# A nanobody against a VapC family toxin

An asparagine stood at the heart of this site, a polar side chain on a helix among hydrophobic neighbours. It belonged to the target, a VapC family toxin of a type II toxin-antitoxin system from Oscillospiraceae. All structures and binding outcomes here were computed, and none was measured in the laboratory.

Target sequence: MKKVVFDTNVILNAAMGRDGSEMAQQLIQSVVDGEIAGTVTANSITDIHYIVKKRAGDEKARMVVYNVLALFDIAPVDGDACSMALNTDMSDYEDAVLAVCAAREGADYIATNDEGLIKAKGSPVTALRPGDVMKAIVDR

Starting nanobody, numbered sequentially along the chain: QVQLVESGGGLVQAGGSLRLSCAASGSLVSNSIRGWYRQAPGKQRELVAAITYGGSTKYADSVKGRFTLSRDNAKNTVYLQMNSLKPEDTAVYYCNVETILQYWGQGTQVTVSS

Predicted starting complex, target first:
């Protein structure tokens, strides 16, 4: 079973129903169907709650967070992850923390819409757009 | 995956009542927003009623006071009680479950004759 770490923006794209979210939704559906193992980092949970609450209110935010916690594995973000992130060649520290956490979880891919992360040098885990993750899973 | 089973549609005279049921199964249904949408021929799908996990409800203005949405969390089922039905309520009614994603039933026809 392939393991995919989801960047915050992929979850938000799907949850908010934004234009161009079809691939994010299909990839999340693969987690729902048990075809892949989905993971989010612990700090993504607080970001998701904050953003969804701001855009759609407290009840929607709680519902989304509850379902993410029930559906996805949660990768810890601890002091060791923060220290390891400083040792990458990645220029964006937040992306480096995500990538280090993904590596510790044994993730095959990071799913993200962030071009900076997709093109980042020194990432220990390949980052791809949701549609490209879907292709990579099928081809394997 | 989430599966939805709708029932309770049919033909009814104006002024009559129907109760729609939507039983849900699969992951995440207990912590969801549940609702009913409808689509008449040539019209866009519109929200009829929704109920949050916490029990807050919303209704379209056109059905307010006539329709009541309730949920039975033990059975993962929502009910739409439709009273004082009008020919304008004629449509295919779709149940909806919203978690991270949205899931739709296949639809049940409600026809209100004058």
């Amino acid at each position: 079973m392939k393991k995919v770490v989801f960047d915050t923006n992929v979850i938000l794209n799907a949850a908010m129903g934004r234009d161009g979210s079809e691939m994010a939704q299909q990839l999340i559906q693969s987690v729902v169907d048990g075809e892949i193992a989905g993971t989010v980092t612990a700090n993504s949970i607080t970001d998701i709650h904050y953003i969804v609450k701001k855009r759609a209110g407290d009840e929607k935010a709680r519902m989304v967070v509850y379902n993410v916690l029930a559906l996805f594995d949660i990768a810890p973000v601890d002091g060791d992850a923060c220290s390891m992130a400083l040792n990458t060649d990645m220029s964006d520290y937040e992306d480096a923390v995500l990538a280090v956490c993904a590596a510790r979880e044994g993730a095959d891919y990071i799913a993200t819409n962030d071009e900076g992360l997709i093109k980042a040098k020194g990432s220990p885990v390949t980052a791809l757009r949701p549609g490209d993750v879907m292709k990579a899973i099928v081809d394997r | 995956q989430v599966q939805l089973v709708e029932s309770g549609g049919g033909l009814v005279q104006a002024g009559g009542s129907l109760r729609l049921s939507c039983a849900a199964s699969g992951s995440l249904v207990s912590n969801s927003i549940r609702g009913w949408y409808r689509q008449a021929p040539g019209k866009q799908r519109e929200l009829v009623a929704a109920i949050t996990y916490g029990g807050s409800t919303k209704y379209a203005d056109s059905v307010k006071g006539r329709f009541t949405l309730s949920r039975d969390n033990a059975k993962n089922t929502v009910y739409l009680q439709m009273n004082s039905l009008k020919p304008e309520d004629t449509a295919v009614y779709y149940c909806n479950v919203e978690t991270i994603l949205q899931y739709w039933g296949q639809g049940t026809q409600v026809t209100v004759s004058s």

That asparagine was Asn67, and the nanobody initially met it with Leu28 and Asn31 from the CDR1 loop and Ile100 from CDR3. Each design added mutations to the template, meaning the best design so far.

## 1. Positions 29 and 101

The first design changed Val29 to Leu in CDR1 and Leu101 to Phe in CDR3. Val29 had no steady contact, while Leu101 lay against the target's Gln25, Ile28 and Gln29.

The predicted gain was large, and this became the template. Leu29 reached the target's Asn67, and Phe101 kept Gln25 and Ile28 while exchanging Gln29 for Ala14. The binder's Ser27 also picked up Gln29 and Asp33, although its Leu28 slipped off Leu71. Both larger side chains plausibly filled empty space.

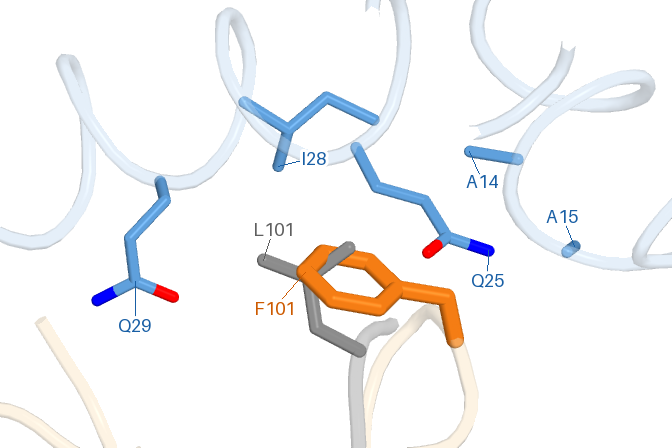
Leu101 to Phe, with the old side chain gray, the new one orange, and target residues including Ala14, Gln25 and Ile28 blue. Here and below, any dashes link polar atoms that lie close in one sampled model; a bond that most other predictions lack is treated as absent in the text.

## 2. Positions 29 and 103

Next came Leu29 to Asp and, at the end of CDR3, Tyr103 to Val. The leucine had rested on the target's Asn67, and the tyrosine had hydrogen-bonded to its Gln29.

A large predicted loss left the template in place. No reliable pose emerged, perhaps because aspartate put charge on a packing surface and valine could not hydrogen-bond through its side chain.

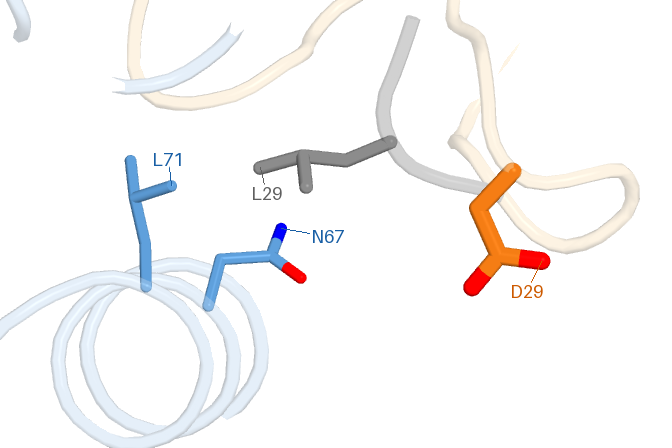
Leu29 to Asp, overlaid on the template's pose near target Asn67 and Leu71.

## 3. Positions 31 and 103

Asn31 to Trp replaced a residue touching the target's Tyr66 and sharing a backbone hydrogen bond with Asn67. Tyr103 to Thr again altered the partner of Gln29.

This pair was dropped after a large predicted loss, its placement uncertain. Tryptophan may have been too bulky, or threonine too short.

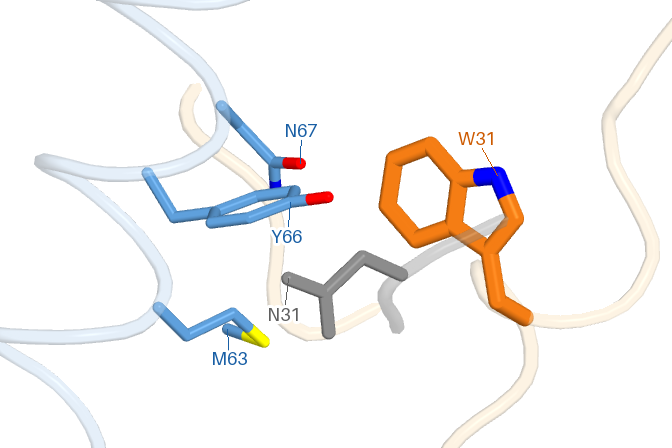
Asn31 to Trp, overlaid on the template's pose beside target Met63, Tyr66 and Asn67.

## 4. Positions 53 and 98

Here the mutations were Tyr53 to Ser in CDR2 and Glu98 to Asp in CDR3. Tyr53 had no lasting contact; Glu98 formed a salt bridge with the target's Lys60 and leaned on Met63.

The result was a predicted gain and a new template. Asp98 kept both partners, and Ser53 made no steady contact either. A shorter acid might hold the bridge with less flexibility, but the contacts did not explain the gain.

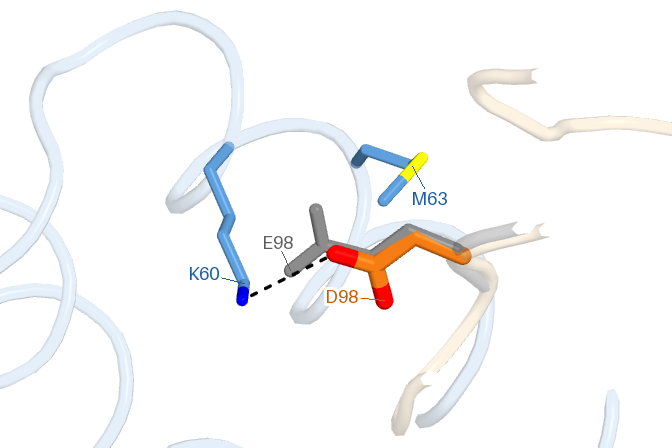
Glu98 to Asp, with target Lys60 and Met63.

## 5. Positions 27 and 33

Within CDR1, Ser27 to Arg accompanied Ile33 to Val. Ser27 had touched the target's Val32 and hydrogen-bonded to Asp33 and, via backbone, Gln29. Ile33 had lain on Met63.

Another predicted gain made this the template. Arg27 retained Gln29 and Val32 but, despite its charge, formed no salt bridge with Asp33. Val33 stayed on Met63, and Leu29 now reached the target's Leu71, suggesting that the loop had settled more closely.

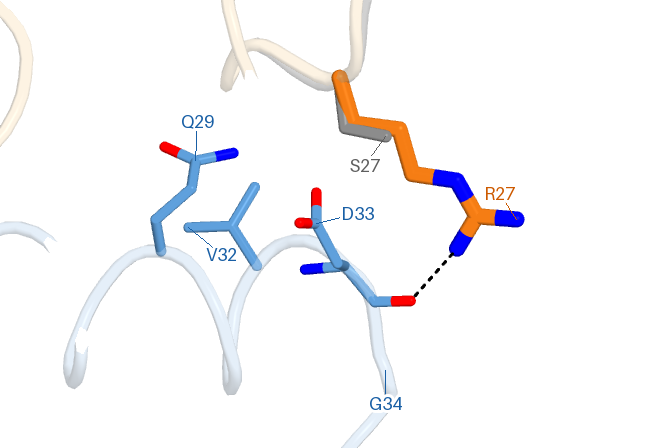
Ser27 to Arg, with target Gln29, Val32 and Asp33.

## 6. Positions 31 and 101

This design combined Asn31 to Asp with Phe101 to Ala. Asn31 had contacted the target's Tyr66 and Asn67, while Phe101 had covered Ala14, Gln25 and Ile28.

The predicted loss was large, and neither mutation was kept. The model found no convincing pose. Removing the ring probably left a gap, and the added charge may also have hurt.

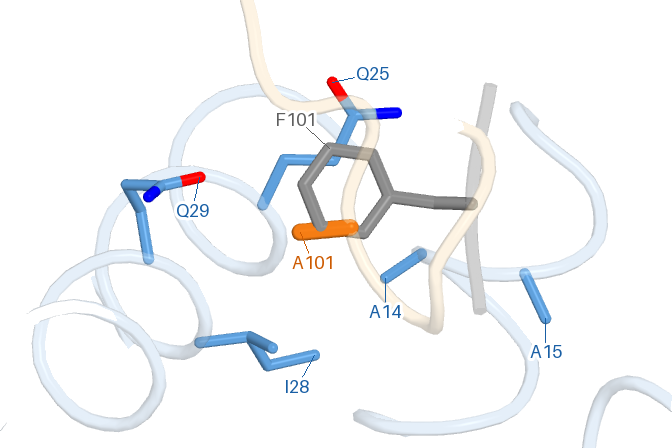
Phe101 to Ala, with target Ala14, Gln25 and Ile28.

## 7. Positions 32 and 101

Ser32 to Phe enlarged a CDR1 residue that only grazed the target's Met63, and Phe101 to Ile replaced the ring beside Ala14.

The template survived, as this brought a large predicted loss. Phe32 still only grazed Met63. Ile101 held Gln25 and Ile28 but missed Ala14, and the binder's Thr99 lost a backbone hydrogen bond to Asn67. Hydrophobicity alone seemed insufficient at 101.

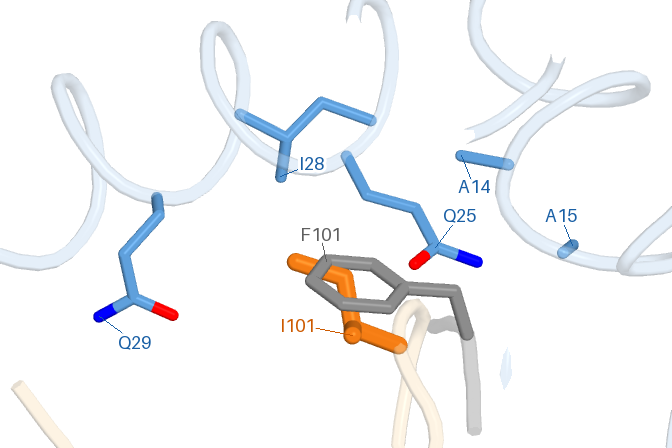
Phe101 to Ile, with target Ala14, Gln25 and Ile28.

## 8. Positions 29 and 32

Leu29 to Pro was paired with Ser32 to Gln. The leucine had spanned the target's Asn67 and Leu71, whereas the serine had hardly met Met63.

A large predicted loss ruled the pair out, and no dependable pose remained. Proline restricts the backbone and may have distorted CDR1.

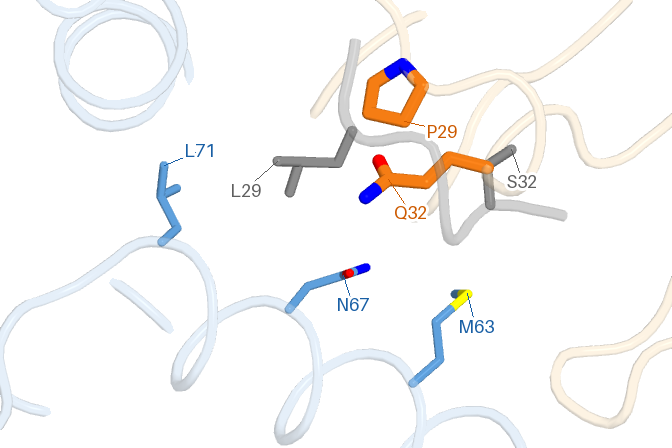
Leu29 to Pro and Ser32 to Gln, overlaid on the template's pose near target Met63, Asn67 and Leu71.

## 9. Positions 27 and 101

Arg27 to Ser and Phe101 to Leu restored starting residues. Arg27 had engaged the target's Gln29 and Val32, and Phe101 its Ala14, Gln25 and Ile28.

The reversal gave a large predicted loss and was discarded. Ser27 scarcely touched the target, and Leu101 traded Ala14 for Gln29. Leu29 left Leu71 and Thr99 lost its bond to Asn67, as though both loops had loosened.

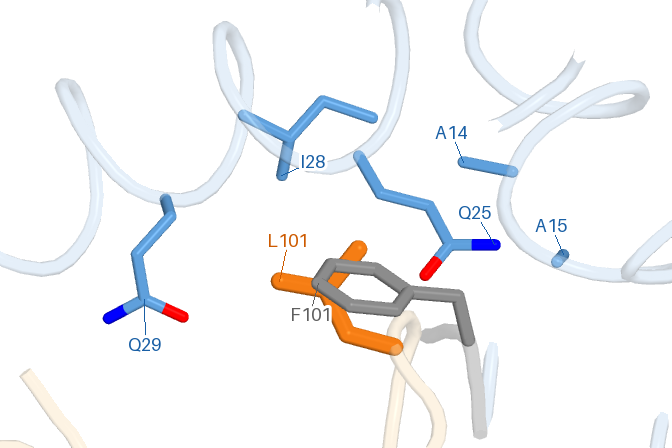
Phe101 to Leu, with target Ala14, Gln25, Ile28 and Gln29.

## 10. Positions 32 and 100

Ser32 to Thr altered the residue skimming Met63, while Ile100 to Asp replaced one nestled against the target's Ile28, Asn67 and Val68.

With a large predicted loss, the design was set aside. Its pose was unreliable, but burying a charge among those hydrophobic residues would probably be costly.

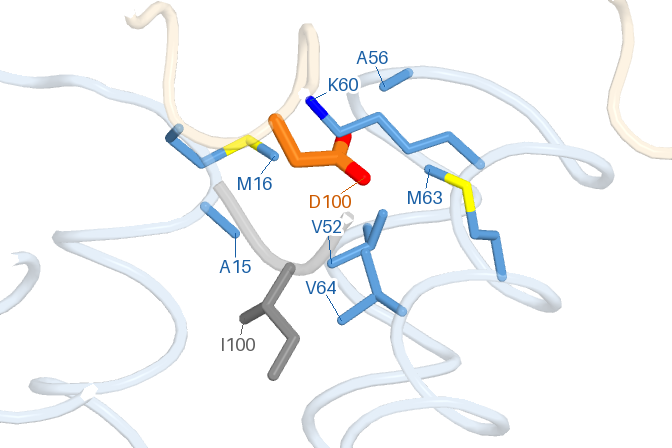
Ile100 to Asp, overlaid on the template's pose, with target Ala15, Met16, Lys60, Met63 and Val64 among the residues drawn.

## 11. Positions 98 and 101

Asp98 to Glu lengthened the partner of the target's Lys60 and Met63, and Phe101 to Leu removed the ring from Ala14.

Again the predicted loss was large, and the template stood. Glu98 kept the salt bridge, but Leu101 missed Ala14. The binder also lost its Arg27 bond to Gln29, Thr99 bond to Asn67 and Ile100 contact with Ile28. Preserving charge was apparently not enough.

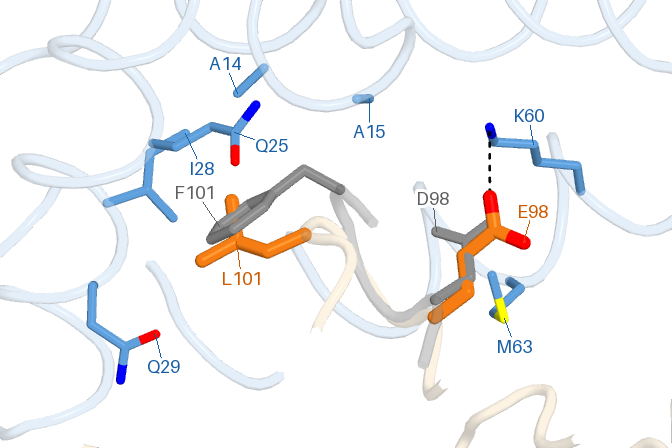
Phe101 to Leu and Asp98 to Glu, with target Ala14, Ile28, Lys60 and Met63.

## 12. Positions 27 and 102

Arg27 to Ser, at the contact with the target's Gln29 and Val32, came with Gln102 to Asn, at a CDR3 residue brushing Gln25 and Lys60.

A predicted loss followed, so neither was adopted. Ser27 regained its hydrogen bond to Asp33 and Asn102 stayed peripheral, but Leu29 left Leu71. The loss was milder than in design 9, hinting that Phe101 had mattered there.

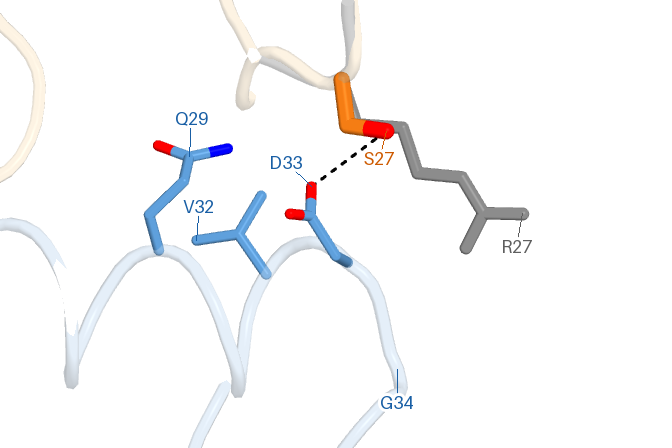
Arg27 to Ser, with target Gln29, Val32 and Asp33.

## 13. Positions 99 and 101

In CDR3, Thr99 to Val joined Phe101 to Ser. Thr99 had shared a backbone hydrogen bond with the target's Asn67, and Phe101 had covered the Ala14 patch.

The design was passed over for a large predicted loss and lacked a trustworthy pose. Valine could in principle keep a backbone bond, so the small, polar serine seemed the likelier cause.

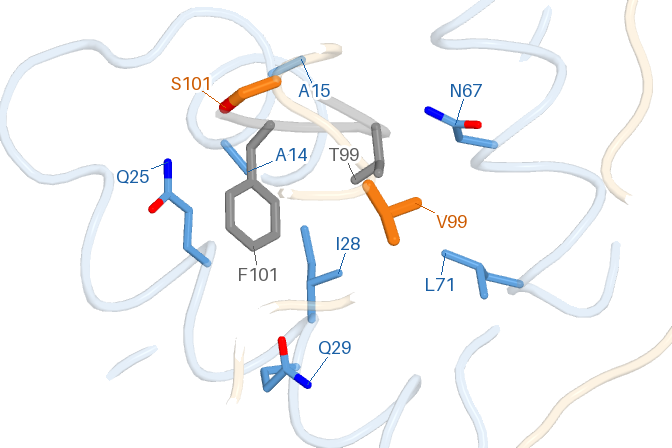
Phe101 to Ser and Thr99 to Val, with target Ala14, Ile28 and Asn67.

## 14. Positions 100 and 101

Ile100 to Asn and Phe101 to Leu changed neighbours that shared the target's Ile28 and reached Val68 and Ala14, respectively.

They produced a large predicted loss and went no further. Placement was uncertain; a polar amide beside a smaller hydrophobic residue probably weakened the packing.

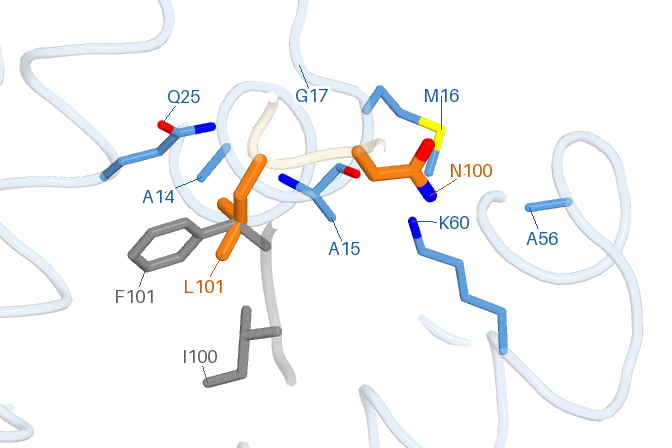
Ile100 to Asn and Phe101 to Leu, overlaid on the template's pose, with target Ala14, Ala15, Met16 and Gln25.

## 15. Positions 100 and 103

Ile100 to Leu reshaped the side chain against the target's Ile28, Asn67 and Val68, while Tyr103 to Glu replaced the ring on Gln29.

This too was a large predicted loss, without a settled pose, and the template remained. Isoleucine's branching may have mattered, though losing the tyrosine could equally account for it.

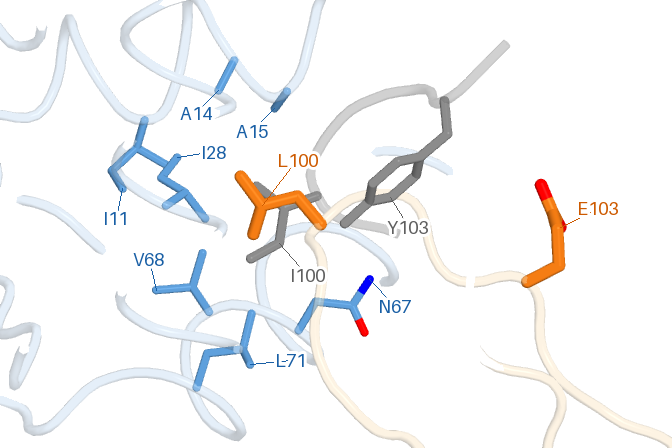
Ile100 to Leu and Tyr103 to Glu, with target Ile28, Asn67 and Val68.

## What the target wanted

Design 5 finished best, with a confidently modelled interface and a large predicted gain over the start. It carried Arg27, Leu29, Val33, Ser53, Asp98 and Phe101.

Final sequence: QVQLVESGGGLVQAGGSLRLSCAASGRLLSNSVRGWYRQAPGKQRELVAAITSGGSTKYADSVKGRFTLSRDNAKNTVYLQMNSLKPEDTAVYYCNVDTIFQYWGQGTQVTVSS

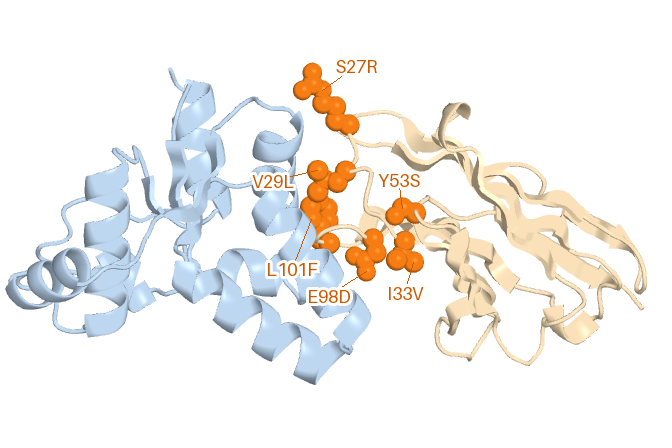
The final complex, with the target pale blue, the binder pale orange, and side chains differing from the start as orange spheres.

Mutations always came in pairs, so individual credit remained an inference. The predictions favored a hydrophobic centre in CDR3: an aromatic Phe101 against the target's Ala14, Gln25 and Ile28, and a branched Ile100 against Ile28, Asn67 and Val68. Around it, they favored Leu29 across Asn67 and Leu71, Val33 on Met63, and a short acid at 98 facing Lys60. Asn31 and Thr99 supplied backbone hydrogen bonds to Asn67, while Arg27 and Tyr103 held Gln29.

The predictions argued against smaller side chains at 101, polar or charged ones at 100, aspartate or proline at 29, and replacing Asn31 or Tyr103.